# Tuning a minibinder against an ArsR/SmtB family metalloregulator

The target was a transcription factor of the ArsR/SmtB metalloregulator family, or possibly one domain of it.

Target sequence: MENVKILKALAHPTRLHILSLLKSPAQSFTACNNLDKDAVGICVQEMTIVLNISQSTTSQHLSILHDAGLLTSTKIGKYTYFKRNETIIQQFADFVSKEI

Starting minibinder, 67 residues: SEEEAKATFELIVDFMAEPAGERHGFSKDQTRIALARLAERILDEGLDKDPDFVALHRVMRDWLRSQ

Predicted structure:
């Protein structure tokens, strides 16, 4: 059932764009922030700027990806930072390759 | 729309190719078949009535049948 939830989470082009941007956060996100973006991830505000959509819509997409397990989150101060969960992504890819 | 669903299908396939790019024998066509079968199980079990997901499943099924 996690795999069903993962497929549903991937079934939106904006969510796939988010995952692509998060492959190389330091290259994709250049706002003035001294955190190591590759280690910590990207907050909702910075993602919103890059996606150029509303913050509520951005948060909704990030929540869907997080609830499916595709993202992990870290809270630093009042901000939540998201990065890819490469373990779950690899496990889903392995599952898909076995369905053939 | 159907065009949006086709684009989404290819984006999912590209996303799945990222981890598989380090494996021999993996192909995008095999990925499309596996995704189409997974999506069909979701609909057959009555687990999802999301119109966007139904459109994606239709695109996947049509691709599979054209092979």
């Amino acid at each position: 059932m996690e795999n069903v939830k993962i497929l549903k989470a991937l079934a939106h082009p904006t969510r796939l764009h988010i995952l692509s941007l998060l492959k190389s956060p330091a290259q994709s996100f250049t706002a003035c922030n001294n955190l190591d973006k590759d280690a910590v991830g990207i907050c909702v505000q910075e993602m919103t700027i890059v996606l150029n959509i509303s913050q509520s819509t951005t948060s909704q997409h990030l929540s869907i990806l997080h609830d499916a397990g595709l993202l992990t989150s870290t809270k630093i101060g009042k901000y939540t930072y998201f990065k890819r969960n490469e373990t779950i992504i690899q496990q889903f890819a392995d599952f898909v390759s076995k369905e053939i | 729309s159907e065009e949006e669903a086709k684009a989404t299908f290819e984006l999912i396939v590209d996303f799945m190719a990222e981890p598989a790019g380090e494996r021999h024998g993996f192909s995008k066509d095999q990925t499309r078949i596996a995704l189409a079968r997974l999506a069909e199980r979701i609909l057959d079990e009555g687990l999802d009535k999301d119109p966007d997901f139904v459109a994606l499943h239709r695109v996947m099924r049509d691709w599979l049948r054209s092979q």

The site was mostly helical. Near the target's N-terminus it included nonpolar residues such as Leu7, Leu10, Ala11, Pro13 and Leu16, and toward the C-terminus Phe92, Ala93, Phe95 and Val96. The target's Lys8, Lys23, Arg84, Asp94 and Glu99 supplied charges.

All structures were computed, and each change's effect on binding was likewise calculated rather than measured. Every trial was built on the current lead, the best design up to that point, and compared with it.

## The nonpolar faces of helices 1 and 2

Trial 1 made the change Thr8Gly in binder helix 1, where the threonine rested against target Ala11. Predicted affinity was far lower. The variant could not be placed reliably on the target, so its contacts were unknown. Glycine removes the side chain and makes a helix more flexible, and either effect may have mattered.

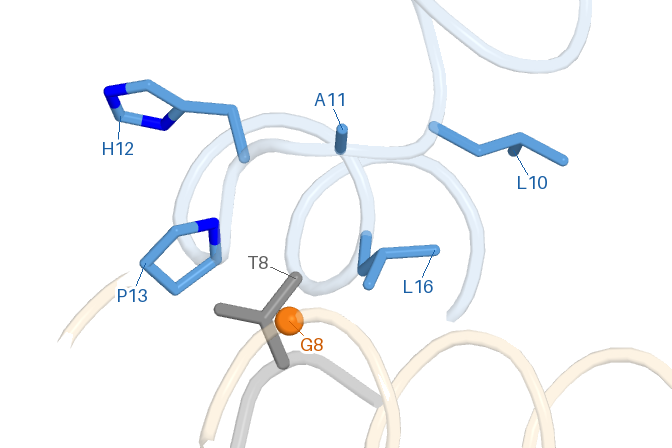
Binder change Thr8Gly, with the old side chain in gray, the new residue in orange and target Leu10, Ala11, His12, Pro13 and Leu16 in blue. The close-ups each come from a single predicted structure, whose polar contacts are dashed; the description keeps to bonds found in a majority of the models.

In trial 2, Met16Arg replaced a helix 1 methionine that lay against target Phe92, Ala93 and Val96. The modelled interaction became much weaker, and again no dependable bound arrangement emerged. A likely cause was that this nonpolar patch offered nothing to compensate for burying arginine's charge.

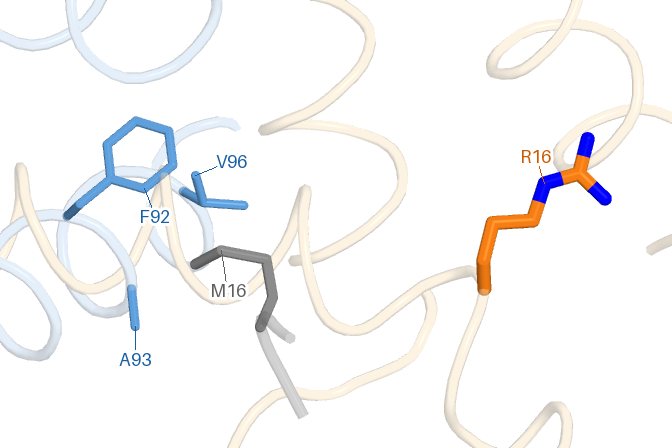
Met16Arg, overlaid on the earlier design's pose, beside target Phe92, Ala93 and Val96.

Trial 3 combined Thr31Gly and Leu38Gln in helix 2. The threonine only grazed target Val96, while the leucine sat against target Leu7, Phe92 and Phe95. The predicted effect was negative. Binder Gly31 still grazed Val96, but Gln38 kept only Phe95 of the leucine's partners. A polar amide probably suited that surface poorly, although glycine could also have loosened the helix.

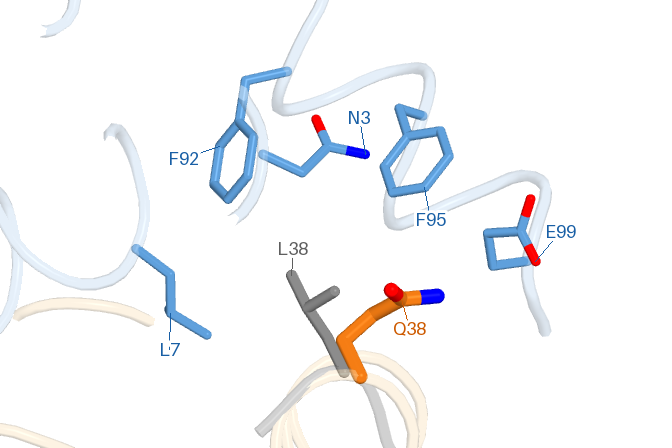
Leu38Gln among target Asn3, Leu7, Phe92, Phe95 and Glu99.

Trial 4, Phe15Tyr, added a hydroxyl to a helix 1 ring nestled among target Leu10, Leu16, Leu19 and Ile89. The modelled interface deteriorated sharply. The tyrosine kept the leucines but left Ile89, touching target Lys23 and hydrogen bonding to target Arg84. Binder Glu18 lost its salt bridge to that arginine, and binder Met16 lost target Val96. The hydroxyl may have displaced the ring and disturbed its neighbours, at a cost that new hydrogen bonding did not repay.

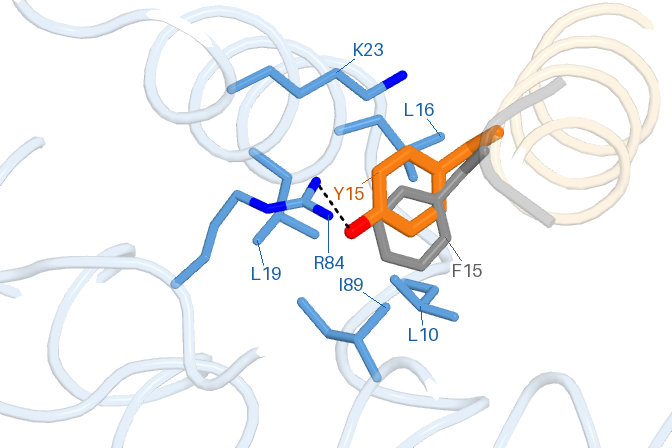
Phe15Tyr with target Leu10, Leu16, Leu19, Lys23, Arg84 and Ile89.

## Beside the target's loop and its charged residues

Trial 5 paired Thr8Val with Arg23Asn, both in helix 1. The threonine touched target Ala11, and the arginine formed a salt bridge with target Asp94. Predicted affinity was essentially unchanged, and the starting design remained the current lead. Valine reached target Pro13 as well as Ala11, whereas asparagine made no lasting contact. Valine's resemblance to threonine in shape may have made it acceptable, though a gain at one position could have masked a loss at the other.

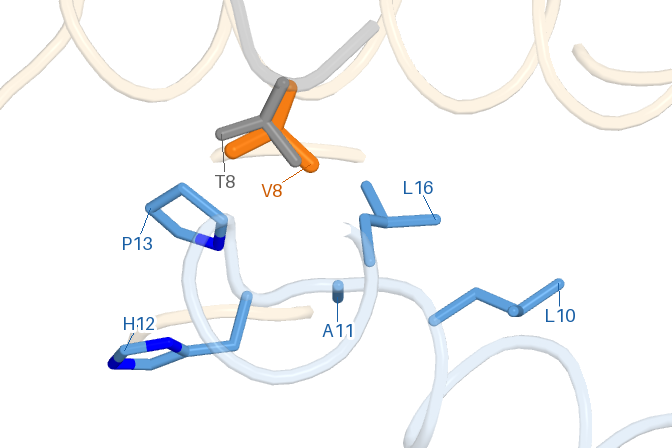
Thr8Val beside target Ala11, His12 and Pro13.

Trial 6 put an aromatic ring at the same position next to target Ala11, through Thr8Phe. The modelled interaction weakened. Phenylalanine leaned on target Pro13 instead of Ala11. Elsewhere, binder Ala34 reached target Ile100, and binder Glu18 lost its salt bridge to target Arg84. The ring was probably too bulky to settle where threonine had.

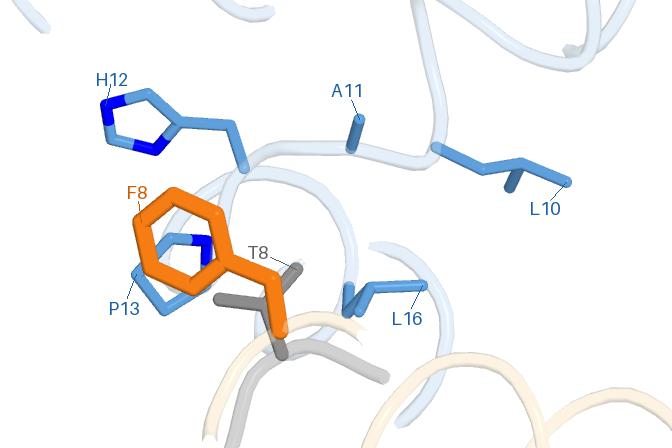
Thr8Phe near target Leu10, Ala11, His12, Pro13 and Leu16.

In trial 7, Arg37Pro replaced a helix 2 arginine that only brushed target Glu99 and Ile100. Predicted affinity was lower. The proline had no persistent target contact, and binder Pro19 came away from target Ala93. Because proline lacks the backbone NH needed for helical hydrogen bonding, distortion of helix 2 seemed a likelier cause than loss of the side chain.

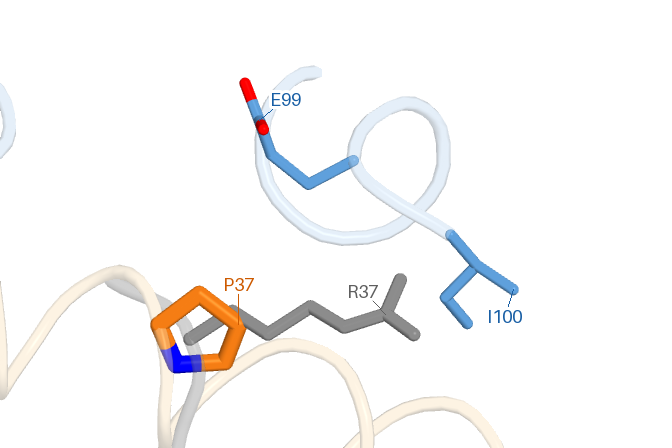
Arg37Pro opposite target Glu99 and Ile100.

Trial 8 introduced Glu18Gln in helix 1 and Ile42Gln in helix 2. The glutamate formed salt bridges with target Lys23 and Arg84, and the isoleucine touched target Val4. Together they had a negative predicted effect. Binder Gln18 was left with a hydrogen bond to Lys23, while Gln42 still reached Val4. Lost charge pairing was a plausible cause, but so was placing an amide against a nonpolar residue.

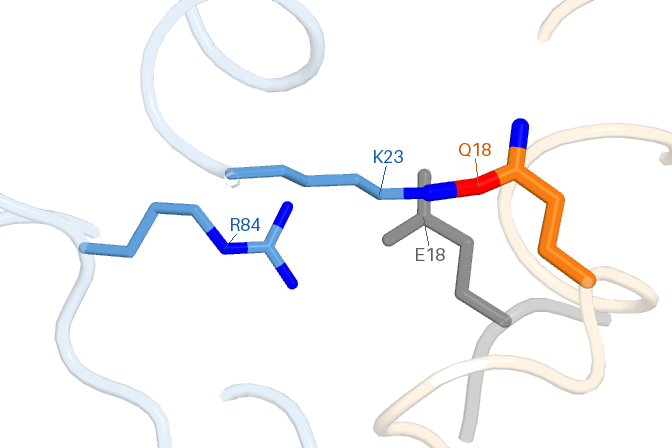
Glu18Gln facing target Lys23 and Arg84.

## Helix 2 and the loop that follows it

Trial 9 made the changes Asp48Ala and Asp50Glu in the loop between binder helices 2 and 3. Asp48 lay against target Lys8, while Asp50 had no regular partner on the target. The modelled interface improved, and this variant became the current lead, carrying both changes forward. Binder Ala48 kept the Lys8 contact, Glu50 just reached that lysine, and Leu47 settled against target Val4. The longer glutamate may have brought its charge closer, or alanine may have let the loop sit more snugly; the trial did not separate these possibilities.

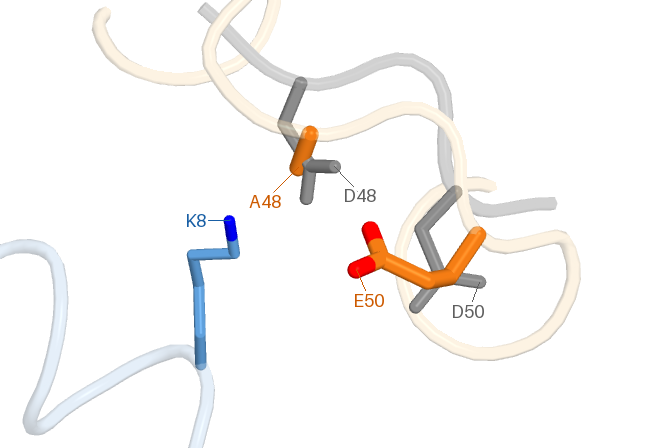
Asp48Ala and Asp50Glu around target Lys8.

Trial 10 tested Arg37Leu. In the current lead, this arginine hydrogen bonded to the backbone of target Ile100. The predicted effect was about neutral, and the change was not kept. Leucine made no sustained contact. Binder helix 1 gained contacts with target Gln90 and Asp94 but lost the salt bridge to target Arg84. Set beside the proline result, this suggested that position 37 needed to support the helix more than to touch the target.

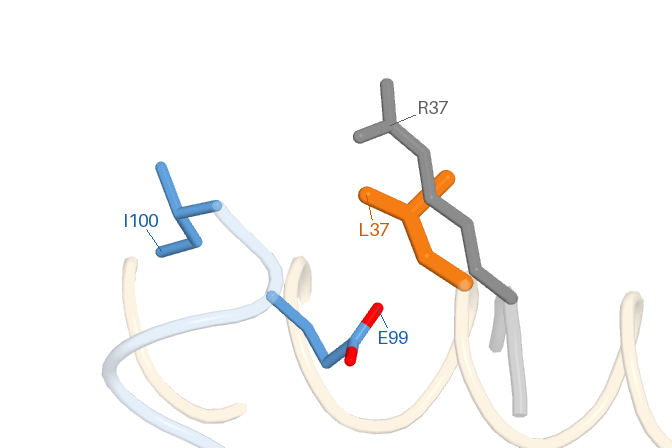
Arg37Leu near target Glu99 and Ile100.

Trial 11, Asp29His, altered a residue early in helix 2 that made no consistent target contact. The modelled interaction got weaker. Histidine did not engage the target either, so the contacts offered no explanation. Negative charge often stabilizes the N-terminal end of a helix, which left an effect on the binder's own fold as one possibility.

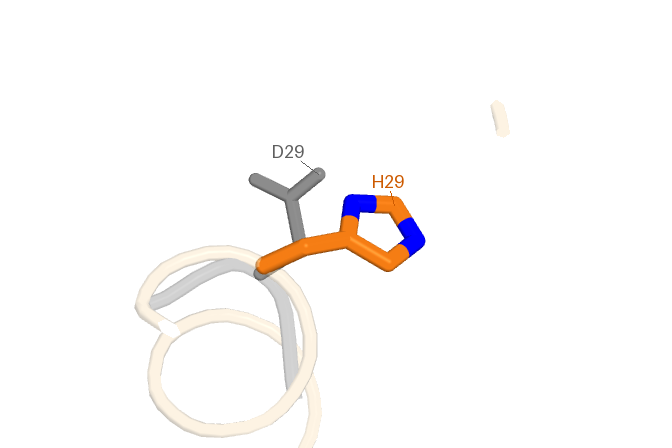
Asp29His on the binder, with no target residue near enough to be drawn.

## The end of helix 1, and helix 3

In trial 12, Arg23Lys exchanged the binder arginine that paired with target Asp94 for another positive residue. Predicted affinity fell. The new lysine kept the salt bridge and lay against Asp94, and binder His24 also engaged that aspartate. However, binder Glu18 lost target Arg84, and binder Thr31 lost target Val96. Similar shifts had carried no net penalty in trial 10, so the contacts did not clearly account for the result.

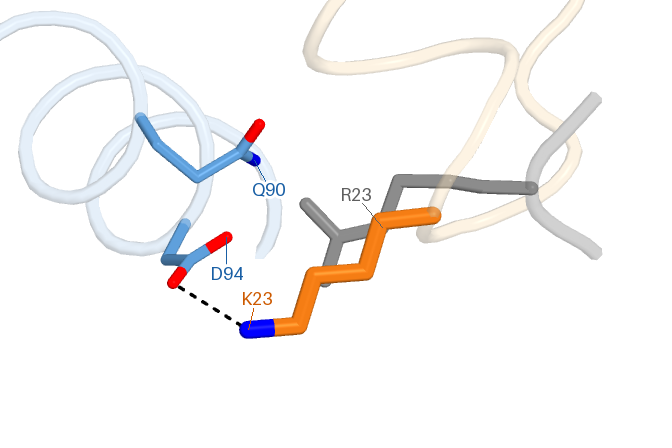
Binder change Arg23Lys beside target Gln90 and Asp94.

Trial 13 joined Arg23Glu to Phe53Leu. The arginine bridged to target Asp94, and the helix 3 phenylalanine covered target Leu7, Lys8 and Ala11. The predicted effect was strongly negative. Binder Glu23 found no stable partner, and Leu53 retained only Lys8. Other contacts also dropped out, including that of binder Phe15 with target Ile89. Repulsion from Asp94 and reduced nonpolar coverage could each have contributed.

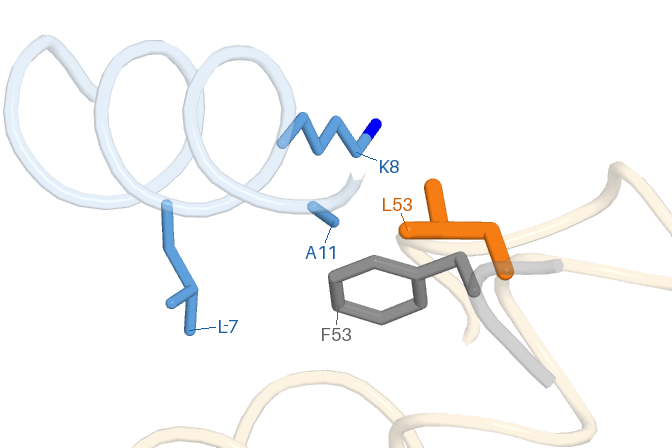
Phe53Leu against target Leu7, Lys8 and Ala11.

Trial 14, Ala20Leu, enlarged a helix 1 residue that had no lasting contact with the target. Predicted affinity was higher, and the change joined Asp48Ala and Asp50Glu in the current lead. Leucine lay across target Ala93 and Ser97, while binder His24 gained contact with Ser97 and Asp94, including a hydrogen bond to the aspartate. The leucine probably filled space above small side chains a turn apart on the target helix. This apparently outweighed losses elsewhere, among them the salt bridge from binder Glu18 to target Arg84.

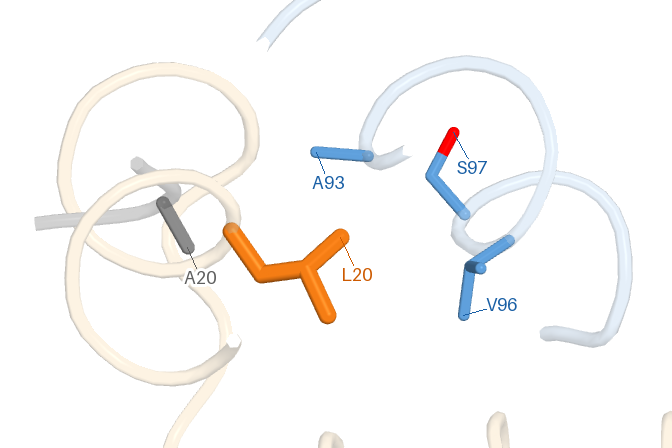
Ala20Leu over target Ala93, Val96 and Ser97.

## Around the rim of the site

Trial 15 combined Glu22Arg in helix 1 with Leu47Glu in the loop. The glutamate had no regular target partner, and the leucine by then only skimmed target Val4 and Lys8. The modelled interaction was about as strong as before, and neither change was retained. Binder Arg22 hydrogen bonded to target Gln90 and Glu47 brushed target Lys8, while binder Leu38 and Ile42 lost target Leu7. Either both positions were tolerant or gains and losses cancelled.

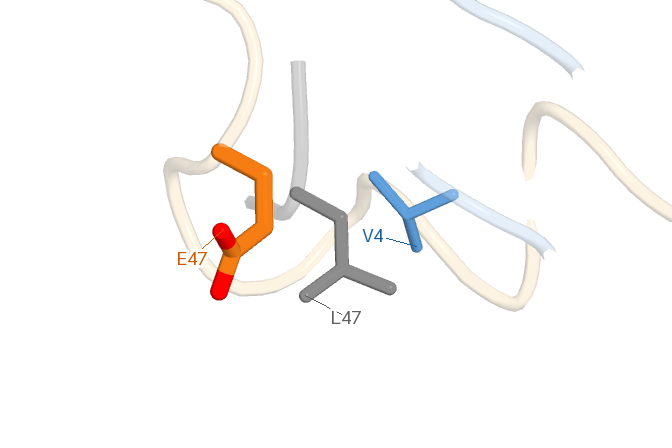
Leu47Glu near target Val4.

Trial 16, Arg41Asp, reversed the charge of a helix 2 residue that formed a salt bridge with target Glu99. The modelled interface deteriorated. The aspartate sat close to that same glutamate, so attraction had most likely given way to repulsion.

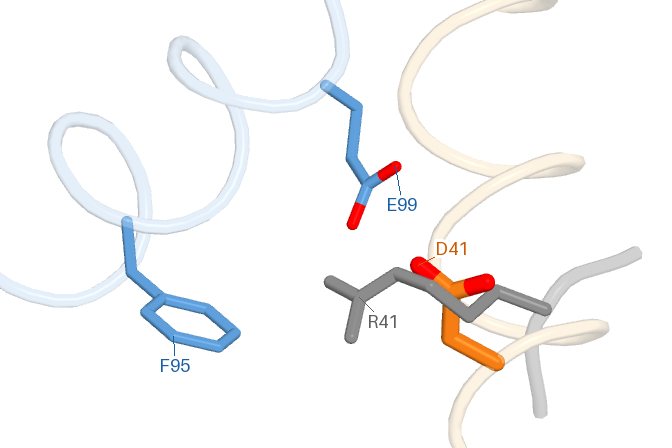
Arg41Asp beside target Phe95 and Glu99.

Trial 17 brought together Thr8Ile and Asp52Glu. In the current lead, the threonine lightly touched target Leu10 through Pro13 and Leu16, while the helix 3 aspartate had no sustained contact. Predicted affinity stayed about level, and the changes were not adopted. Isoleucine rested on target Ala11 and Pro13, binder Glu52 remained unengaged, and binder Glu50 lost its close fit against target Lys8. Like valine, isoleucine branches at the beta carbon, a shape this position seemed to tolerate.

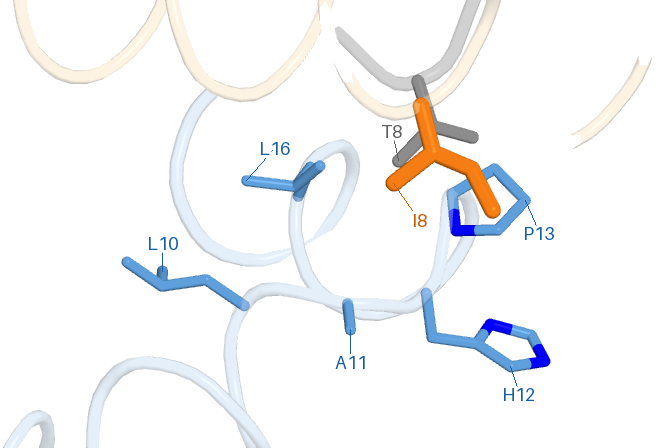
Thr8Ile beside target Leu10, Ala11, His12, Pro13 and Leu16.

## The interface as a whole

The best design overall came from trial 14 and carried Ala20Leu, Asp48Ala and Asp50Glu. Its predicted affinity was far higher than that of the starting design, and its interface was modelled with confidence.

Final sequence: SEEEAKATFELIVDFMAEPLGERHGFSKDQTRIALARLAERILDEGLAKEPDFVALHRVMRDWLRSQ

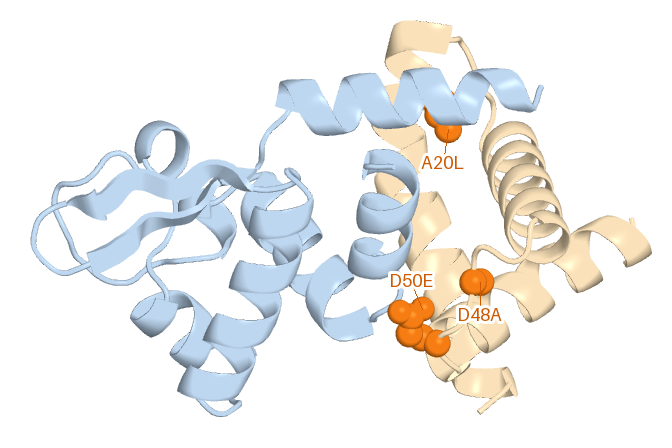
The final complex, with the target in pale blue, the binder in pale orange and the side chains that differ from the start as orange spheres.

The predictions favored a broad nonpolar face on the binder: Phe15 among target Leu10, Leu16, Leu19 and Ile89; Met16 on target Phe92, Ala93 and Val96; and leucine over alanine at position 20, covering target Ala93 and Ser97. Large nonpolar residues at binder positions 38 and 53, beside target Leu7, also appeared useful, although each was tested only alongside another change. Binder position 8 seemed to suit a medium-sized, beta-branched residue.

Around that face, the predictions favored complementary charge, most clearly binder Arg41 opposite target Glu99. Binder Glu18 near target Lys23, and binder Ala48 with Glu50 near target Lys8, drew support only from paired changes. At binder position 23, arginine was preferred to lysine, although asparagine was tolerated alongside Thr8Val.

The predictions disfavored arginine at binder position 16, a ring hydroxyl at 15, glycine or phenylalanine at 8, proline at 37 and an acid at 41. They also disfavored histidine in place of binder Asp29, a reminder that a residue outside the interface may still matter.